Reshaping a nanobody against glycine cleavage system H protein

The target is the glycine cleavage system H protein from Alphaproteobacteria, a small carrier that shuttles reaction intermediates during glycine breakdown. The binding site spans several strands and the neighboring loops and helices, mixing hydrophobic patches with many acidic side chains.

Target sequence: MIKYSEDHEWIDLNDDTGTVGISPHAIEQLGDIVFVELPDVGINVDKGDAVAVFESVKAASDIYSPASGEIIEVNTALLDDLTAITPEAAMDCWLFKVKVSDASDLDDMMDDAAYKAMIA

Starting nanobody sequence: EVQLLESGGGLVQPGGSLRLSCAASGFKSNKNAMYWVRQAPGKGPEWVSTIVAFRDRTYYADSVKGRFTISRDNSKNTLYLQMNSLRAEDTAVYYCAKEPGLFINFDSGYRGQGTLVTVSS

Computed backbone of the complex, before any changes:
């Protein structure tokens, strides 16, 4: 089950594990990524907390956690080649996994159709 | 209910300093990335600086590195831009902005009205 936030994060929730990344639209708008900072594994975050940073040639932006829980994994392989972070690959360029404490956090998030309507 | 109000602009000589302020209301500025953007007469908007919520990291455009400092005071919900060693090319209207959709977007309602900085001898 994939949901999107107004801040252009996606979360794919399987059981209580949410895999989080940013949308193809977000990557297209950021342009060339030059720096990524990921959260530490083991921290607890609240929904809406800033947990990562993307820096591009145009700007730097926070990435917010769409759900509360514990950060249980981060995608360190992503840091090996930032040029692989493209709109076409966005759904494969996950950033972190959160063990979601309350699945109702996703209740106000958008499905694909609603998200596509928001960005149109 | 989101409101941003810039102040602190004015006329200053080259080499001078100014501190811009941006009073925020309707949201907690320390929970958001906050931006300074400027627009010189006849030019498009130019990103100046960002302070992100994640670990309070700061970022600057090359044109202002070493001269400008972004900061914020969480108790006042206020963003600042300290501008030192000002040059004529810094003359612009300066805007603060919140969540411009990951990018600077002057068509959105997520920026203030701006404050004019004129650097002239």
């Amino acid at each position: 089950m994939i949901k999107y936030s107004e801040d252009h994060e996606w979360i794919d929730l399987n059981d209580d594990t949410g895999t989080v990344g940013i949308s193809p639209h977000a990557i297209e708008q950021l342009g060339d990524i030059v720096f990524v900072e990921l959260p530490d594994v083991g921290i607890n975050v609240d929904k809406g907390d800033a947990v990562a940073v993307f820096e591009s040639v145009k700007a730097a932006s926070d990435i917010y956690s769409p759900a509360s829980g514990e950060i249980i994994e981060v995608n360190t392989a992503l840091l090996d080649d930032l040029t692989a972070i493209t709109p076409e690959a966005a759904m494969d360029c996950w950033l972190f996994k959160v063990k979601v404490s309350d699945a109702s956090d996703l209740d106000d998030m958008m499905d694909d159709a609603a998200y596509k309507a928001m960005i149109a | 209910e989101v409101q941003l109000l810039e102040s602190g602009g004015g006329l200053v000589q080259p080499g001078g300093s100014l501190r811009l302020s941006c009073a925020a209301s309707g949201f907690k500025s320390n929970k958001n990335a906050m931006y300074w953007v400027r627009q010189a007469p006849g030019k498009g908007p130019e990103w100046v600086s960002t302070i992100v919520a994640f670990r309070d990291r700061t970022y600057y455009a090359d044109s202002v590195k070493g001269r400008f400092t972004i900061s914020r005071d969480n108790s006042k919900n206020t963003l600042y831009l300290q501008m030192n060693s000002l040059r004529a090319e810094d003359t612009a209207v300066y805007y603060c902005a919140k969540e411009p959709g990951l990018f600077i977007n002057f068509d959105s309602g997520y920026r203030g009205q701006g404050t004019l900085v004129t650097v002239s001898s």

All structures here are computed, and every verdict on binding comes from a prediction about the interface rather than a measurement. Residues are numbered sequentially along each chain, not by an antibody scheme.

In the starting model, the binder's CDR2 loop lies against target Glu37, Val53 and Asp62. CDR1 hydrogen-bonds to the target's stretch from Ala60 to Asp62, and CDR3 reaches target Ala26 and Leu30. Each variant is made from the best design so far and compared with it, and only improvements are carried forward.

1. L102G removes a CDR3 side chain that only grazes target Ala59. Predicted binding is essentially unchanged, and the leucine stays. The glycine makes just a glancing contact with target Asp7, suggesting that this position contributes little in the starting design.

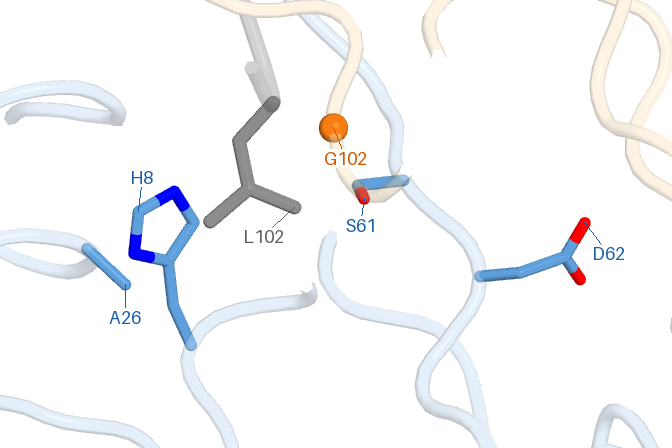
L102G is shown with the old side chain in gray, the new residue in orange, and target His8, Ala26, Ser61 and Asp62 in blue. Throughout, dashed lines are the polar contacts of just the one model drawn; the text follows the consensus of the predictions, so the two can differ.

2. V52H replaces a CDR2 valine resting on target Val53 and Asp62, while E99N removes a CDR3 negative charge near target Asp7. The modelled interaction gets weaker. No reliable bound arrangement emerges, so there are no new contacts to read. Histidine may be too bulky for the valine's place, but the two substitutions cannot be judged separately.

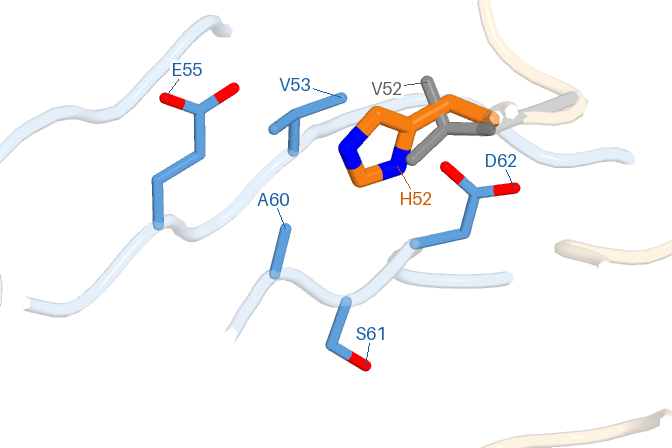
V52H is shown with target Val53, Glu55, Ala60, Ser61 and Asp62.

3. G101H adds a side chain at a CDR3 position with no consistent target contact. The substitution is predicted to be neutral and is not kept. The histidine does lie against target His8, a reminder that an extra contact need not bring a net gain.

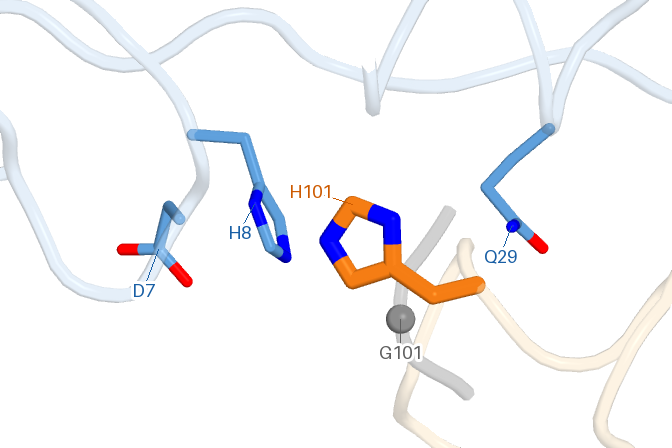
G101H appears beside target Asp7, His8 and Gln29.

4. F54Y and R55W alter neighbors in CDR2. The phenylalanine sits against target Glu37 and the stretch from Ala50 to Val53, and the arginine forms salt bridges with target Glu37 and Asp40. Together they are predicted to weaken binding, and the model cannot place the binder with confidence. Tryptophan cannot replace the arginine's charge, and tyrosine's hydroxyl may fit poorly in a largely nonpolar patch. Either could be responsible.

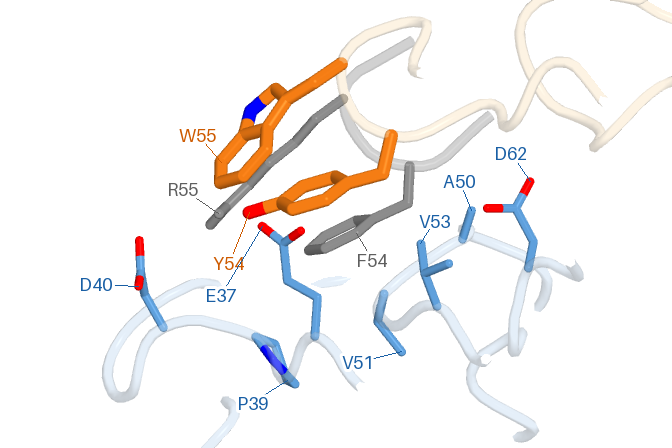
F54Y and R55W are shown with target Glu37, Asp40, Ala50, Val51 and Val53.

5. A33E puts an acid in CDR1, where the alanine makes a backbone hydrogen bond to target Asp62. Predicted binding is reduced. The glutamate hydrogen-bonds with target Ser61 and the backbone of Asp62, and makes a backbone hydrogen bond to Tyr64. However, it also brings its charge close to that of Asp62, and the repulsion probably outweighs those bonds.

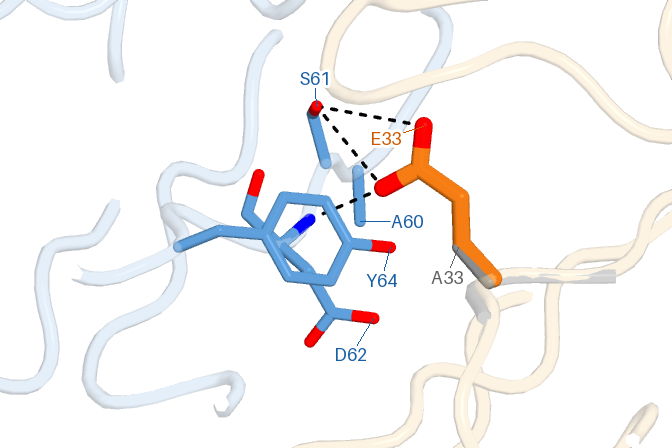
A33E is shown among target Ala60, Ser61, Asp62 and Tyr64.

6. V52T swaps a methyl group for a hydroxyl on the binder valine that touches target Val53 and Asp62. The modelled interface improves, making this the best design so far. Threonine keeps both contacts, while binder Ala33 now rests on target Asp62 and binder Thr50 hydrogen-bonds to the backbone of target Ala60. A similar shape with more polarity plausibly suits a spot beside an aspartate.

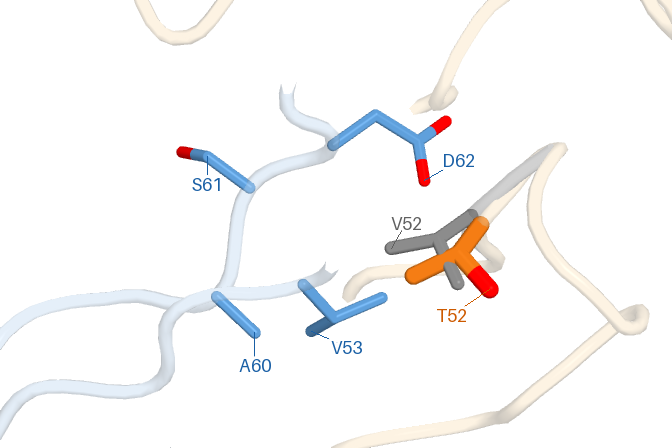
V52T is shown with target Val53, Ala60, Ser61 and Asp62.

7. S29F places an aromatic ring at a CDR1 position that has no lasting contact with the target. The modelled interaction gets much stronger, and the substitution is carried forward. The phenylalanine does not engage the target either. Elsewhere, binder Tyr35 gains packing against target Ser61 and a hydrogen bond to the Asp62 backbone, and binder Pro100 meets target Ala59. Binder Tyr59 and Phe103 lose touch with target Phe35 and Leu30, respectively. The ring may help shape the binder's loops, though the contacts do not establish this.

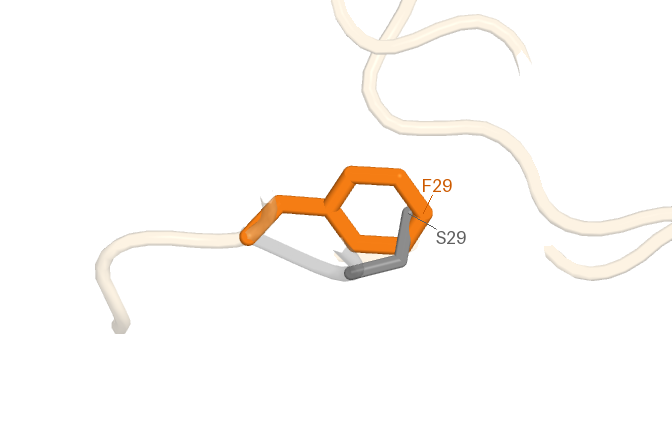
S29F is shown with no target residue close enough to draw.

8. F54M and Y59F change two CDR2 aromatics. Binder Phe54 now covers target Glu37 to Pro39 and Ala50 to Val53, while binder Tyr59 lies on target Val53, Glu55 and Ala60. The modelled interface deteriorates sharply. Methionine retains only target Val51, whereas the new Phe59 keeps the tyrosine's partners and adds target Phe35. This points to the missing ring at position 54 as the likelier cause.

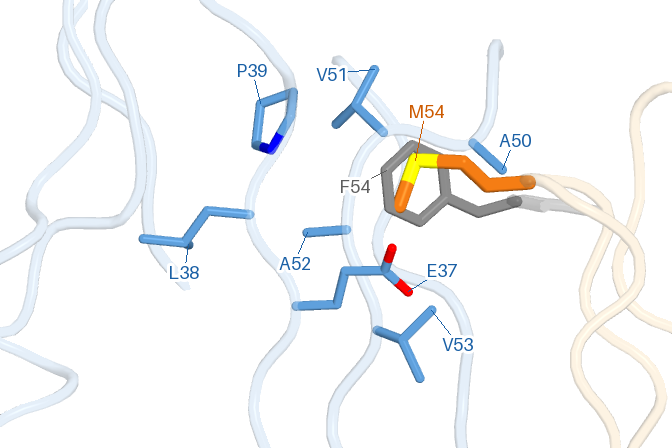
F54M is shown with target Glu37 to Pro39 and Ala50 to Val53.

9. A33E returns, now replacing an alanine that rests on target Asp62 and makes backbone hydrogen bonds to it and to Tyr64. It is predicted to be strongly deleterious. The glutamate again sits near the negative charge of Asp62, and binder Tyr35 loses the contacts it gained in variant 7. Repulsion may cost more here because it also disturbs a better-fitted neighbor.

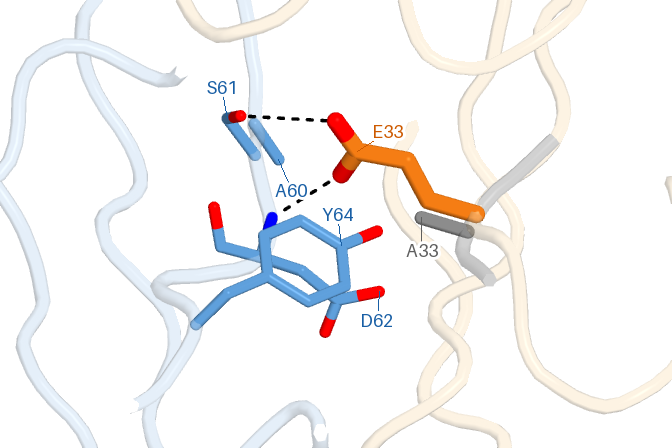
A33E appears with target Ala60, Ser61, Asp62 and Tyr64.

10. F54I exchanges the binder ring spanning target Glu37 to Pro39 and Ala50 to Val53 for a branched aliphatic side chain. Predicted binding is greatly reduced. Isoleucine only brushes target Ala50, and binder Arg55 loses its salt bridge to target Asp40. Hydrophobicity alone seems insufficient for this patch, which probably needs the ring's reach and flat face.

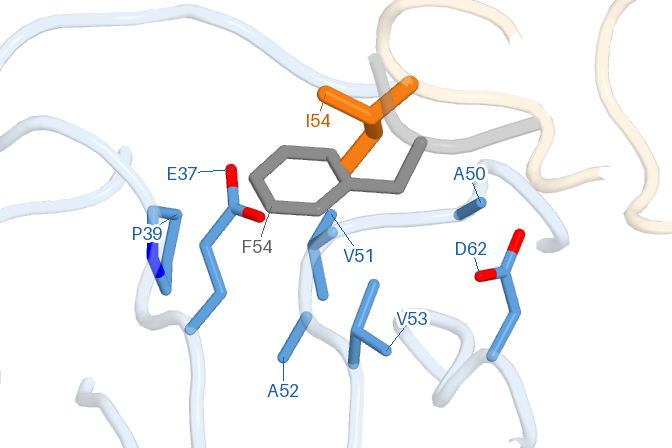
F54I is shown with target Glu37, Pro39, Ala50 to Val53, and Asp62.

11. T52I enlarges the binder residue against target Val53 and Asp62, and L102G removes a leucine that now contacts target Gln29, Leu30 and Lys58. The pair is predicted to weaken binding severely, and no dependable model of the complex results. Isoleucine may crowd the aspartate, and the leucine has more to lose than in variant 1, but this variant cannot divide the blame.

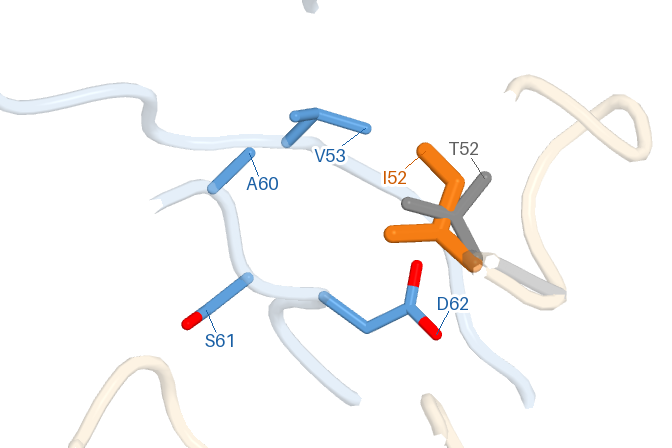
T52I is shown beside target Val53, Ala60, Ser61 and Asp62.

12. R55K changes the binder residue that pairs with target Glu37 and Asp40, and Y59P replaces the ring lying on target Val53, Glu55 and Ala60. The modelled interaction gets weaker. Lysine keeps only the Glu37 salt bridge, proline loses Val53, and binder Arg57 gives up its own salt bridge to Glu37. Lysine's smaller charged group and proline's short, constrained ring could both contribute.

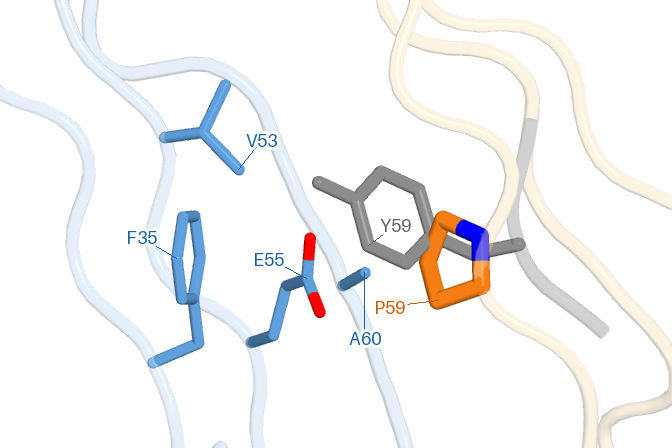
Y59P is shown with target Phe35, Val53, Glu55 and Ala60.

13. L102G is paired with N105D in CDR3. The leucine touches target Gln29, Leu30 and Lys58, and the asparagine hydrogen-bonds to target His8 and the backbone of Glu6. The modelled interface deteriorates greatly. Neither new residue holds on to the target. Glycine has no side chain to pack, while aspartate lacks the amide's hydrogen-bond donor and may be repelled by target Glu6 and Asp7.

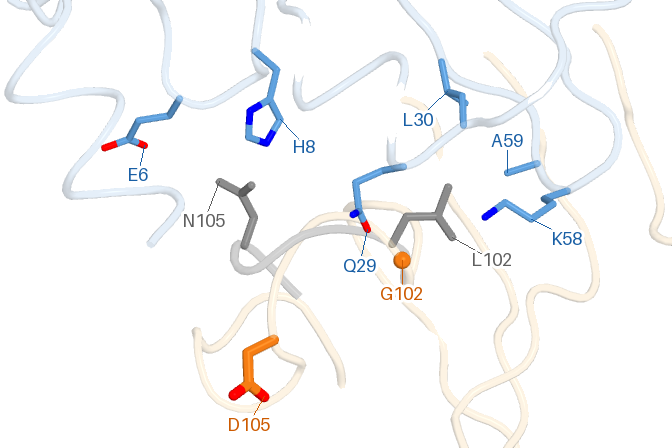
L102G and N105D are shown with target Glu6, His8, Gln29, Leu30, Lys58 and Ala59.

14. L102G now comes alone, removing the same side chain from target Gln29, Leu30 and Lys58. Predicted binding is reduced. Glycine merely skims Gln29, so the substitution that is neutral in variant 1 probably costs something here because the leucine has become part of the interface. The loss is milder than in variants 11 and 13, suggesting that T52I and N105D each add harm.

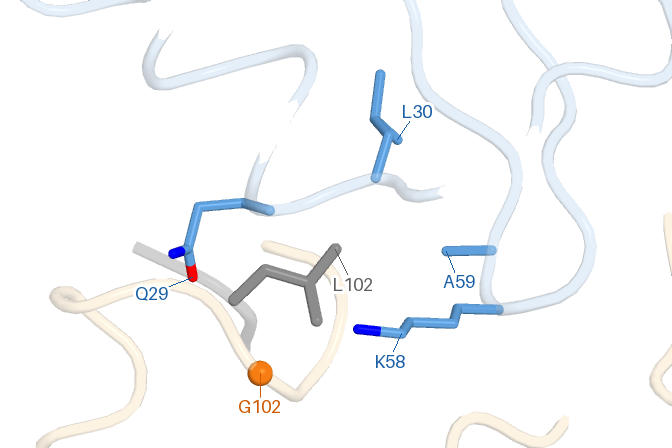
L102G is shown with target Gln29, Leu30, Lys58 and Ala59.

15. Y35N and Y59D replace two binder tyrosines with small polar residues. Tyr35 hydrogen-bonds to target Ser61 and the Asp62 backbone, and Tyr59 covers target Val53, Glu55 and Ala60. The combination is predicted to be highly deleterious. The asparagine makes no stable contact, the aspartate lands near the like charge of target Glu55, and the binder shifts, pulling its Ala33 off the target. Lost contacts and repulsion may both play a part.

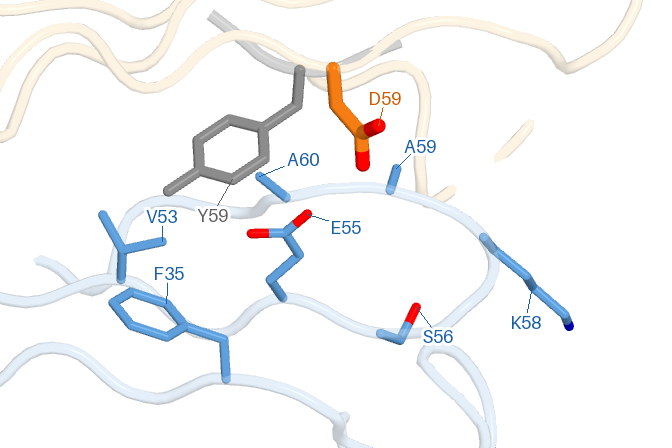
Y59D is shown among target Phe35, Val53, Glu55, Lys58 and Ala60.

16. P100A replaces the CDR3 proline that leans on target Ala59. The modelled interaction gets much weaker. Alanine has no persistent contact, and binder Tyr35 loses its packing on target Ser61 and its bond to the Asp62 backbone. Proline's rigidity may hold the loop in a shape that supports nearby contacts.

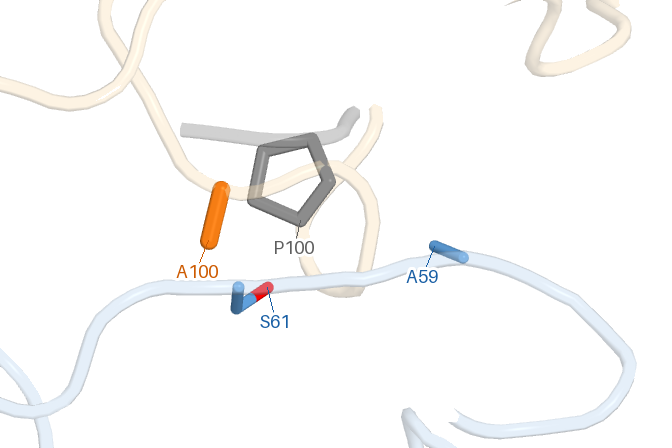
P100A appears beside target Ala59 and Ser61.

17. T52S trims a methyl group from the binder residue touching target Val53 and Asp62, and Y59F takes the hydroxyl off the ring on target Val53, Glu55 and Ala60. Predicted binding is improved, and both are kept. Serine trades packing for a hydrogen bond to Asp62, although binder Ala33 loses its backbone bond to that residue. Phenylalanine keeps the tyrosine's partners and adds target Phe35. The polar bond, the aromatic contact or both may explain the gain.

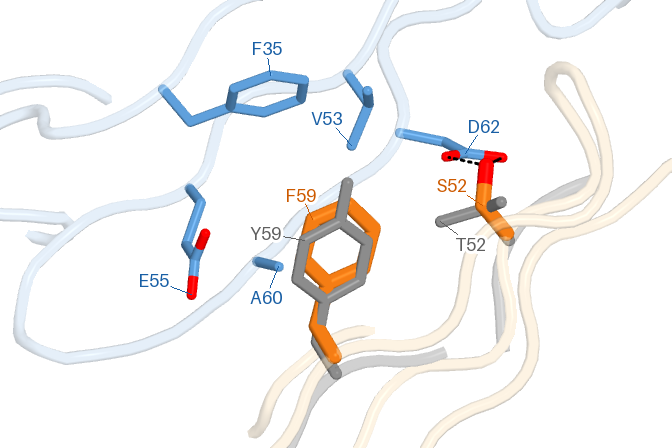
T52S and Y59F are shown with target Phe35, Val53, Glu55, Ala60 and Asp62.

The best design overall is variant 17, which differs from the start by S29F, V52S and Y59F. Its predicted binding is much stronger than that of the starting nanobody, and its interface is modelled with confidence.

Final sequence: EVQLLESGGGLVQPGGSLRLSCAASGFKFNKNAMYWVRQAPGKGPEWVSTISAFRDRTFYADSVKGRFTISRDNSKNTLYLQMNSLRAEDTAVYYCAKEPGLFINFDSGYRGQGTLVTVSS

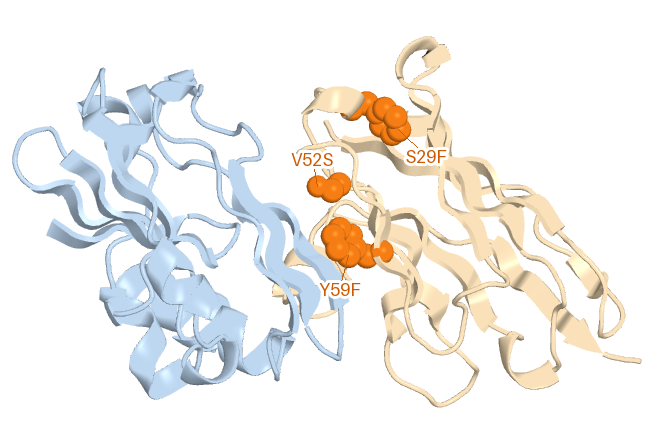
The final complex shows the target in pale blue and the binder in pale orange, with side chains that differ from the start as orange spheres.

Against this target, the predictions favor aromatic rings on the hydrophobic patches and positive or hydrogen-bonding side chains beside the acids. In CDR2, that means phenylalanine at position 54 across target Glu37 to Pro39 and Ala50 to Val53, and another ring at 59 over target Phe35 and Val53. It also means a small hydroxyl-bearing residue at 52 beside target Asp62. Binder Arg55 supplies salt bridges to target Glu37 and Asp40, with binder Arg57 also pairing with Glu37.

Elsewhere, the favored binder keeps Ala33 and Tyr35 along the target strand around Asp62, Pro100 on target Ala59, Leu102 against target Gln29 and Leu30, and Asn105 bonded to target Glu6 and His8. Phenylalanine at binder position 29 is strongly favored even without a direct contact.

The predictions argue against an acid at binder position 33 and, on the evidence of paired substitutions, probably at 59 and 105 too. They also disfavor replacing the ring at 54 with an aliphatic chain, removing the proline at 100 or an engaged leucine at 102, and, less certainly, adding bulk at 52.